User: The target is a transcriptional regulator with an XRE-family HTH domain, from Sphingobacteriaceae, and the binder is a nanobody. Both are numbered sequentially along the chain shown.

Target sequence: MAAIEQYVIDFVIKLRDKHNLNQEDIATILGVKRTFITNVESAKNRAKYNLSHIDKLADHFGISPKDFLPEKSLIKE

Starting nanobody, the first parent sequence: EVQLVESGGGLVQTGDSLRLSCAASGSTSRFIVMAWFRQAPGKQRELVARVLFNGRTSYADFAKVRFTISRDTAKQTVYLQMSSLRPEDTAVYYCAVVRGLKDYWGQGTQVTVSS

Computed backbone of the complex, before any changes:
Amino acid sequence: MAAIEQYVIDFVIKLRDKHNLNQEDIATILGVKRTFITNVESAKNRAKYNLSHIDKLADHFGISPKDFLPEKSLIKE
Amino acid sequence: EVQLVESGGGLVQTGDSLRLSCAASGSTSRFIVMAWFRQAPGKQRELVARVLFNGRTSYADFAKVRFTISRDTAKQTVYLQMSSLRPEDTAVYYCAVVRGLKDYWGQGTQVTVSS
């Protein structure tokens, strides 16, 4: 799992917790099955959010898609 | 940015009812969660109730029987119906919402319950 993909996953977990939402609520917002969200948040991390998911979440929560991403690259030289 | 204005507070007697209102302005988006908190003199601010965008509610134990939270999404307004008020309910009542990871608070409305 790339560091930036894990960053996005962690942000969505913080976001849903801040709003008192569960995984089912996120699944409903995105129009996906709950098992997709469970897989994304799993330690095995076989699934990940795509840009369309991020855009839908940003619209629903009233924030910018940029807010889901780190300010700087997470790639180390 | 987000601005919240509480109203409906006042001085009442034990056993009375009050309805608090909080209107959100300066934003066009709906809020996922709207909440009421209260703070009595010398005490920490404590949750009273939450209502979510899908209508789900949660209450502090002291509020479960006597208080009802509701919202009017079209007006961006949250209400707290308080019944069977007791002197222990005397506090400043604050409206709160969340946008992203940030909390926004109203200025508060005083509720005073005399015996």

The structures, and the verdicts on binding drawn from them, are computed by a predictive model; none of it is measured. The first candidate is I32Y, in CDR1. Would it be preferred over the parent sequence for engaging the target?

Advisor: No, the parent is predicted to bind far better. In the parent, the binder's I32 lies against H19, L21, H60 and F61 of the target. With Y32 the model settles on no reliable placement, so there are no new contacts to read. Tyrosine is much bulkier than isoleucine, and this spot may lack room for it.

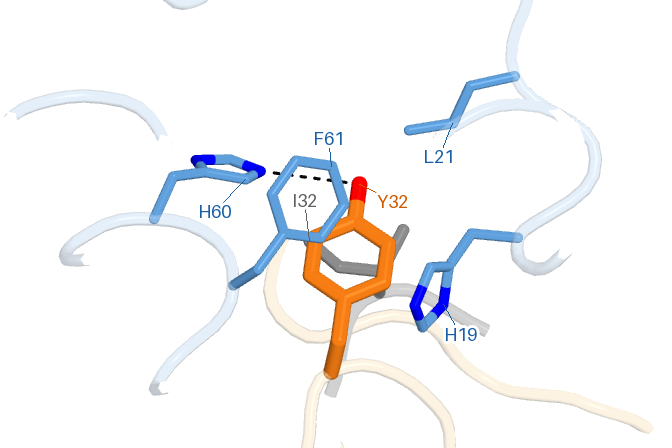
I32Y, with the old side chain in gray, the new one in orange and target residues H19, L21, H60 and F61 in blue. These views use one predicted model apiece and draw its polar contacts as dashes; the text follows the consensus of the predictions, so the two can differ.

User: The parent stays as it was, then. With G100N, in CDR3, is binding tightened or loosened?

Advisor: Loosened, and by a wide margin, in the model's estimate. G100 has no side chain; its contribution is a hydrogen bond from its own backbone to the target's H19. The asparagine version has no dependable pose, so the fate of that bond can't be read. A likely reason is that any side chain here gets in the way of a close backbone approach.

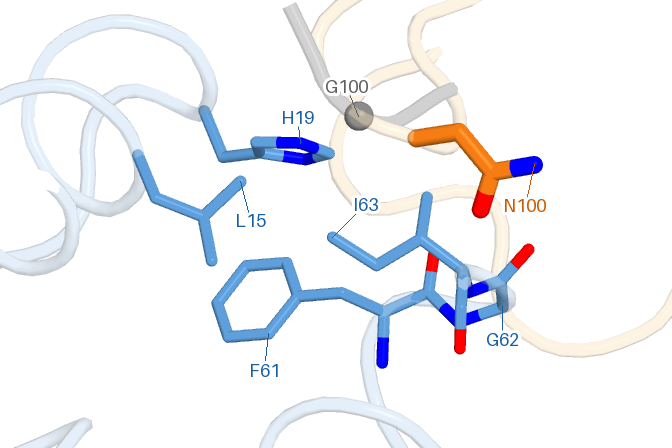
G100N, laid onto the earlier design's pose, with target residues L15, H19, F61, G62 and I63.

User: Next is V98Q, also in CDR3 and on the same parent. Pick the right word for its binding: stronger or weaker?

Advisor: Weaker, with a large predicted drop. V98 rests against K18 and H19 of the target. Q98 leaves the model without a trustworthy arrangement. Glutamine swaps a compact greasy side chain for a longer polar one, which probably suits this contact poorly.

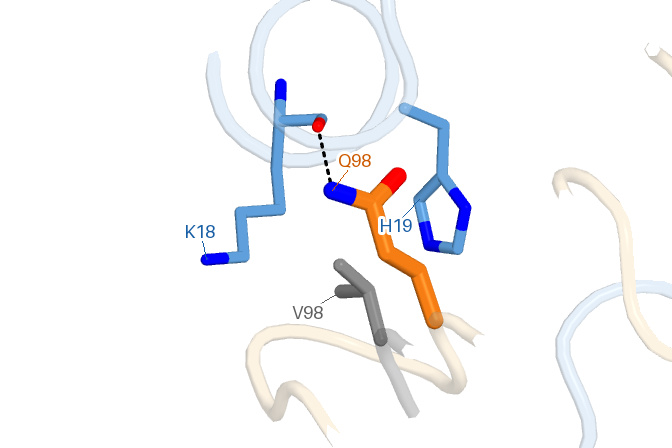
V98Q, with target residues K18 and H19.

User: The parent is still the starting nanobody. Quick check on V33T, in CDR1: gain, loss or wash?

Advisor: A gain, by prediction, so T33 is carried forward. V33 only touches the target's H19, whereas the T33 side chain hydrogen-bonds to H19, including its backbone. Valine and threonine are similar in size, so the added hydroxyl is the plausible benefit. Elsewhere, G100 gains a backbone-to-backbone hydrogen bond with F61, while I32 loses its contact with L21.

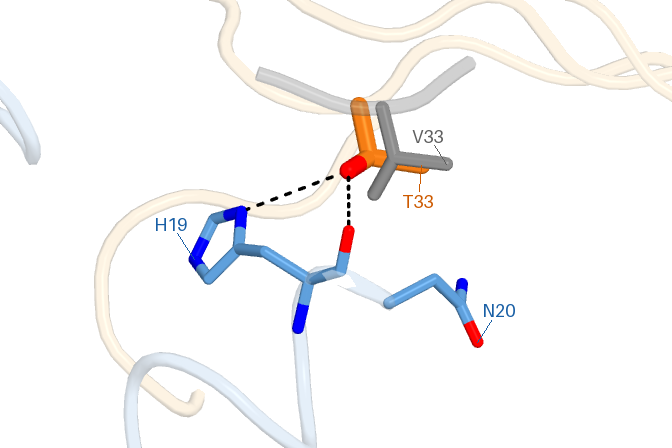
V33T, with target residues H19 and N20.

User: The parent sequence now has T33. Would the L101W variant, changed in CDR3, be preferred over it?

Advisor: Yes, it is predicted to bind better, and W101 joins T33 in the parent. Leucine and tryptophan touch the same four target residues: F11, K14, L15 and K18. The larger aromatic surface probably covers them more fully. Around it, the binder's L52 picks up contact with L21, and T33 gives up a hydrogen bond to H19.

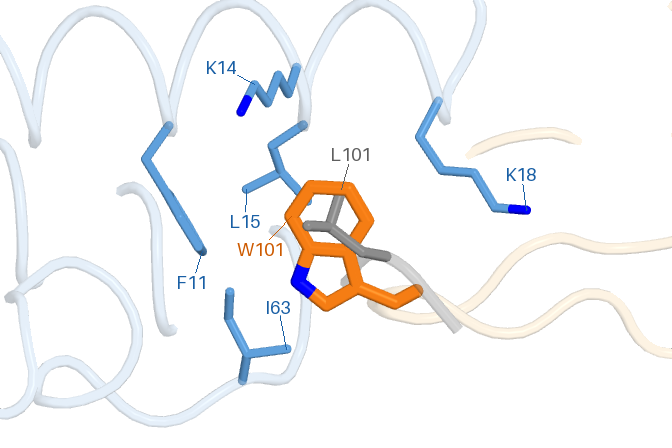
L101W, with target residues F11, K14, L15, K18 and I63.

User: Back to position 32, this time with I32N on the new parent. Is binding tightened or loosened?

Advisor: Seemingly neither; the prediction is about level, and I32 stays. N32 keeps the parent's contacts with H19, L21, H60 and F61 and adds hydrogen bonds to H19 and H60. Those bonds may simply offset the greasy surface given up. Asparagine is also much smaller than the tyrosine tried earlier, which fits the idea that bulk was the trouble there.

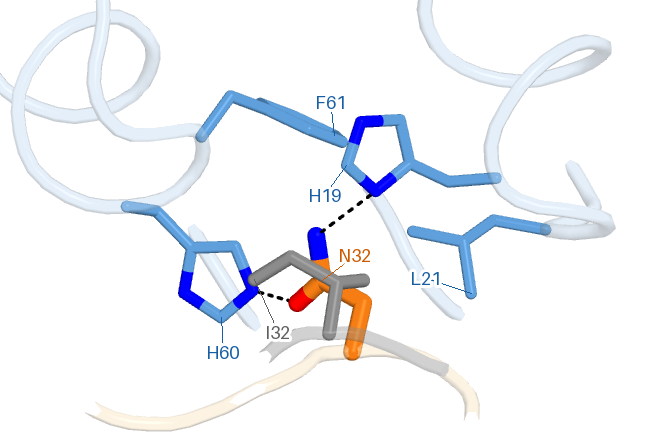
I32N, with target residues H19, L21, H60 and F61.

User: Now F53L, in CDR2. Stronger or weaker than the parent?

Advisor: Weaker, according to the model. F53 reaches L21, D25, I29 and H60 on the target; L53 manages only a marginal touch on H60. Leucine is greasy too, so the loss probably reflects the missing breadth of the aromatic ring. F53 stays.

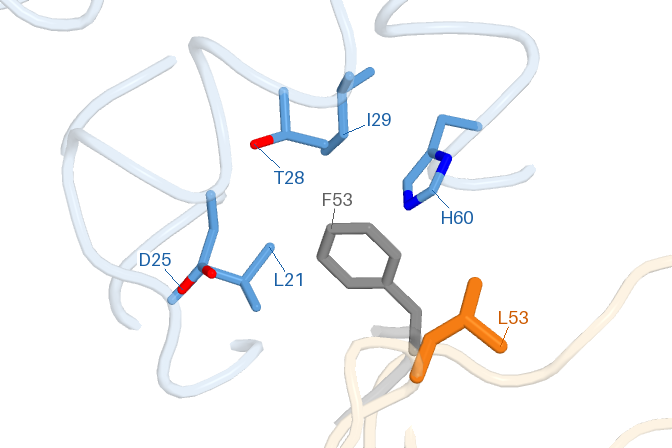
F53L, with target residues L21, D25, T28, I29 and H60.

User: On that same parent, how about R99S in CDR3: gain, loss or wash?

Advisor: A loss, and a large one as predicted. R99 lies against the target's G62, and S99 holds no lasting contact with the target. Serine is far shorter, so it may not reach. Still, one contact with a glycine seems too little to explain so big a drop.

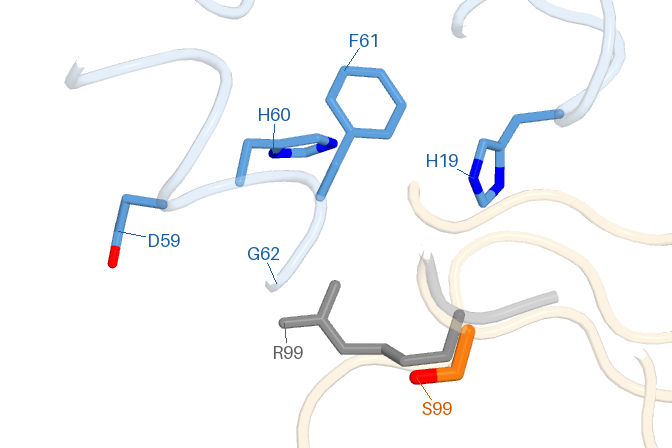
R99S, with target residues H19, D59, H60, F61 and G62.

User: So R99 remains. Would G100D be preferred over the parent?

Advisor: No, the parent is predicted to be far better. G100 now makes two backbone hydrogen bonds, one to H19 and one to the backbone of F61. The aspartate version yields no pose worth reading. As with asparagine, adding a side chain where glycine has none is the likely problem.

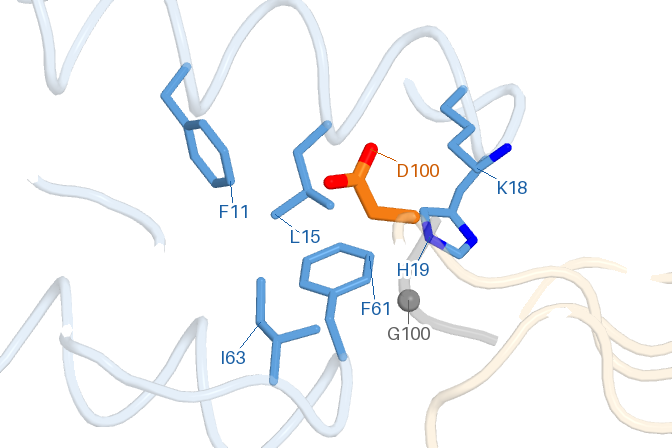
G100D, with target residues F11, L15, K18, H19, F61 and I63.

User: V98D puts an acid close to the target's lysine. Is binding tightened or loosened?

Advisor: Loosened, heavily, in the prediction. D98 does form a salt bridge with K18 and stays in touch with it, but the contact V98 had with H19 is gone. The new charge pairing evidently doesn't make up for the change. Like glutamine, aspartate is polar, and this position seems to favor a greasy side chain.

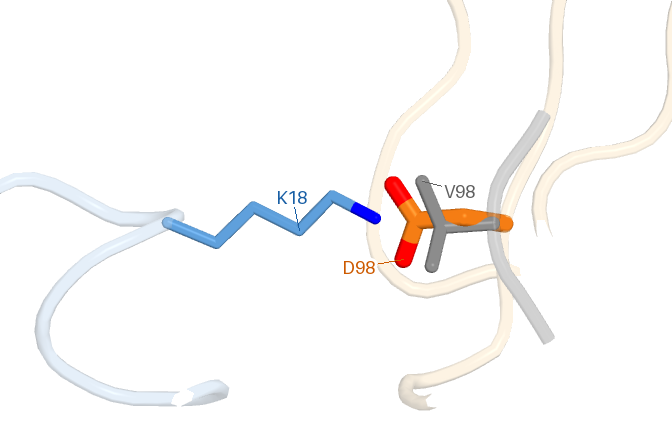
V98D, with the old binder laid onto the new pose and target residue K18.

User: V98 stays, then. D103M, further along CDR3: stronger or weaker?

Advisor: Weaker, by a large predicted margin. D103 pairs its negative charge with the positive charge of K18. M103 can't do that and finds no stable partner on the target. The binder's R30 gains a hydrogen bond to the backbone of D59, which doesn't rescue the variant.

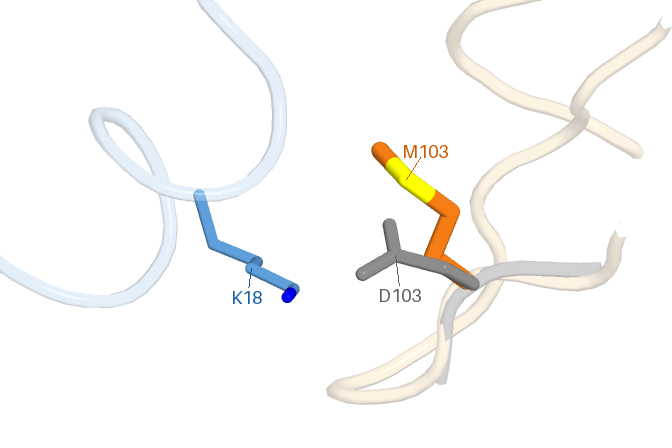
D103M, with target residue K18.

User: The parent still carries just T33 and W101 as changes. Quick check on L52Y, in CDR2: gain, loss or wash?

Advisor: A gain, by the model's reckoning, so Y52 is carried forward. Both L52 and Y52 lie against the target's L21. The tyrosine ring may offer that leucine a broader surface, but the contacts don't make the reason clear: the binder's I32 loses its contacts with H19, H60 and F61, and the variant still comes out ahead.

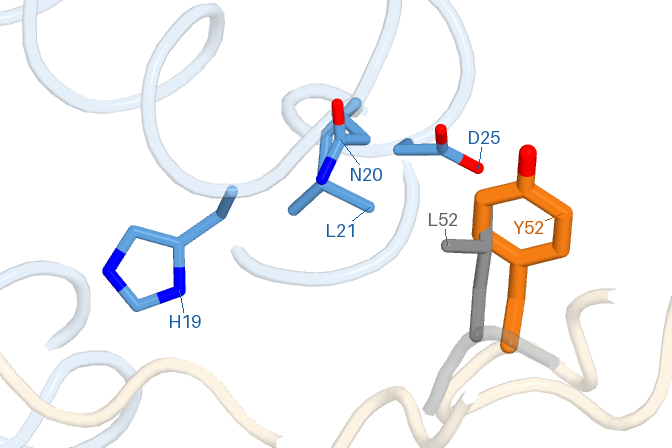
L52Y, with target residues H19, N20, L21 and D25.

User: With Y52 in place, would W101L, which restores the starting residue, be preferred over the parent?

Advisor: No, the parent is predicted to bind far better. L101 meets the same F11, K14, L15 and K18 as W101, so the list of partners alone doesn't explain the drop. Leucine's smaller surface is a reasonable inference, in line with the earlier gain from tryptophan. Other contacts shift too: R50 loses its hold on N20 and Y52 its contact with L21, while I32 regains H19 and F61 and T33 a hydrogen bond to H19.

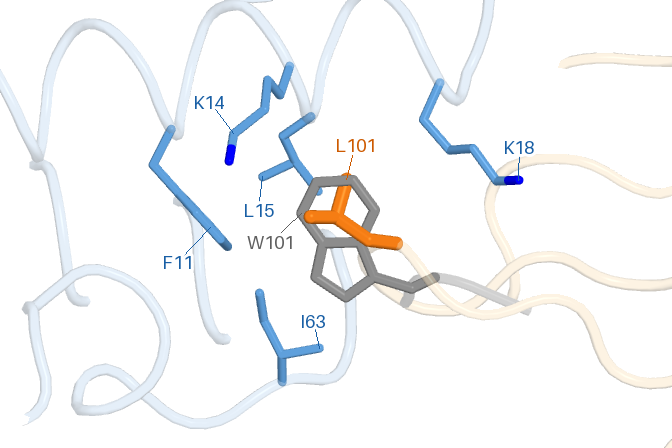
W101L, with target residues F11, K14, L15, K18 and I63.

User: W101 stays. With F53M, is binding tightened or loosened?

Advisor: Loosened, and greatly, by prediction. In this parent F53 touches L21, D25, T28, I29 and H60; M53 keeps H60 alone. Methionine is greasy but has no ring, which again points to the aromatic face as what matters. A new hydrogen bond from R30 to the backbone of D59 doesn't compensate.

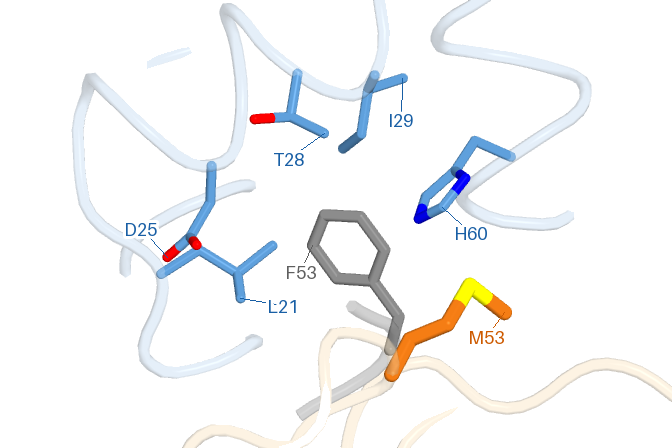
F53M, with target residues L21, D25, T28, I29 and H60.

User: And F53I on the same parent: stronger or weaker?

Advisor: Weaker, again with a large modelled drop. I53 just grazes H60 and loses the other four partners. The binder's I32 moves into contact with L21, H60 and F61, yet that doesn't cover the loss. Another greasy side chain without a ring falls short here.

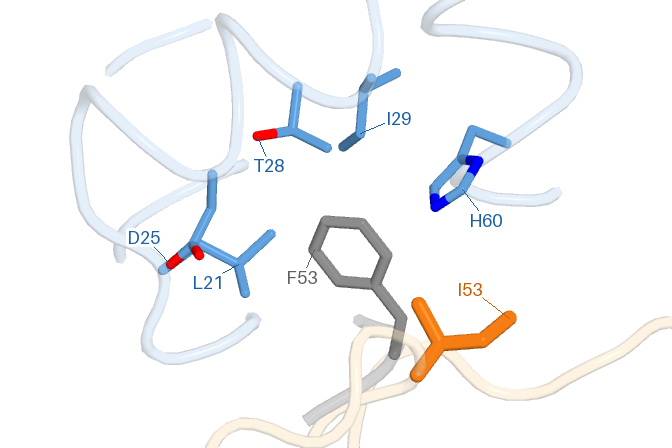
F53I, with target residues L21, D25, T28, I29 and H60.

User: F53 holds its place. G100L, then: gain, loss or wash?

Advisor: A loss, and a severe one in the prediction. The parent's G100 has its backbone bonds to H19 and F61, while the leucine version gives no clear pose. Leucine is uncharged and greasy, unlike the asparagine and aspartate tried before, so the shared fault is more likely the presence of a side chain than its polarity.

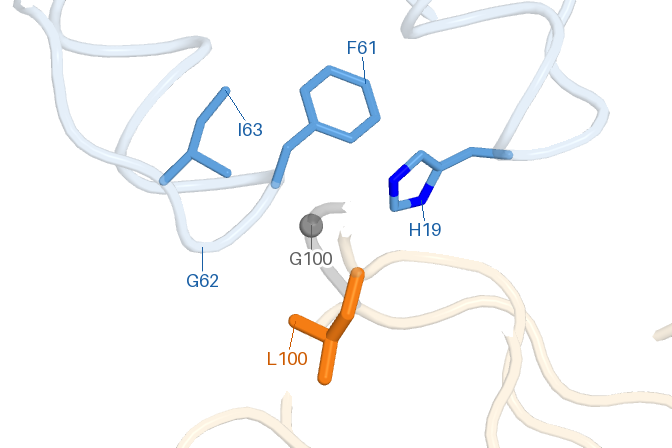
G100L, laid onto the earlier design's pose, with target residues H19, F61, G62 and I63.

User: Would D103Q be preferred over the parent?

Advisor: No, the parent is predicted to bind better. Q103 is polar but uncharged, so the salt bridge with K18 is lost, and no steady contact replaces it. Together with methionine's result, this suggests that the negative charge is what counts.

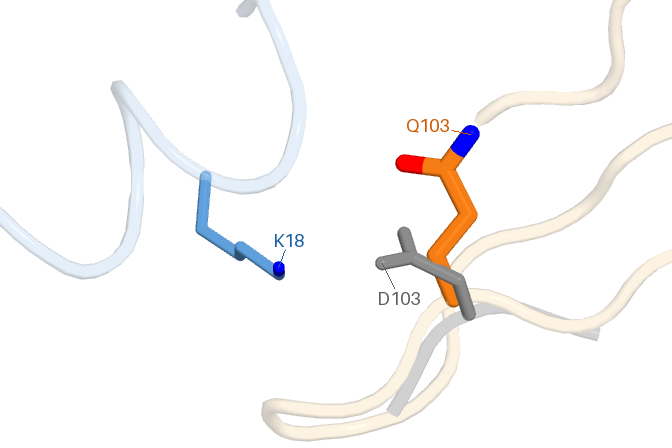
D103Q, with target residue K18.

User: Which sequence is the overall best, and what does this target want from a binder?

Advisor: The best is the parent carrying V33T, L101W and L52Y, predicted to bind far better than the starting nanobody.

Final sequence: EVQLVESGGGLVQTGDSLRLSCAASGSTSRFITMAWFRQAPGKQRELVARVYFNGRTSYADFAKVRFTISRDTAKQTVYLQMSSLRPEDTAVYYCAVVRGWKDYWGQGTQVTVSS

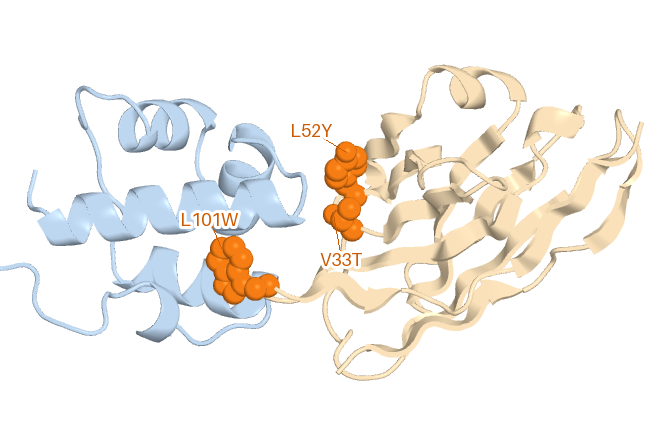
The whole final complex, with the target in pale blue, the binder in pale orange and the side chains that differ from the start as orange spheres.

The predictions favor a broad aromatic at 101 against F11, K14, L15 and K18, and phenylalanine at 53, where leucine, methionine and isoleucine all lose most of its contacts around L21, D25, T28, I29 and H60. Tyrosine at 52 is favored over leucine beside L21, though the reason is less certain.

Position 100 should stay glycine, since all three side chains tried there do badly while its backbone bonds H19 and F61. Position 98 wants a small greasy residue by K18 and H19, not a polar or acidic one. Position 103 wants an acid to pair with K18, and R99 is best left alone.

Threonine at 33 is favored over valine, although its hydrogen bonds to H19 no longer feature in the final interface. Position 32 tolerates asparagine but not tyrosine, so bulk is the thing to avoid there.

Finally, R50 bonds N20, N54 and R56 engage D25, and R30 pairs with D59. None of these four was varied, so keeping them is a sensible default rather than a tested lesson.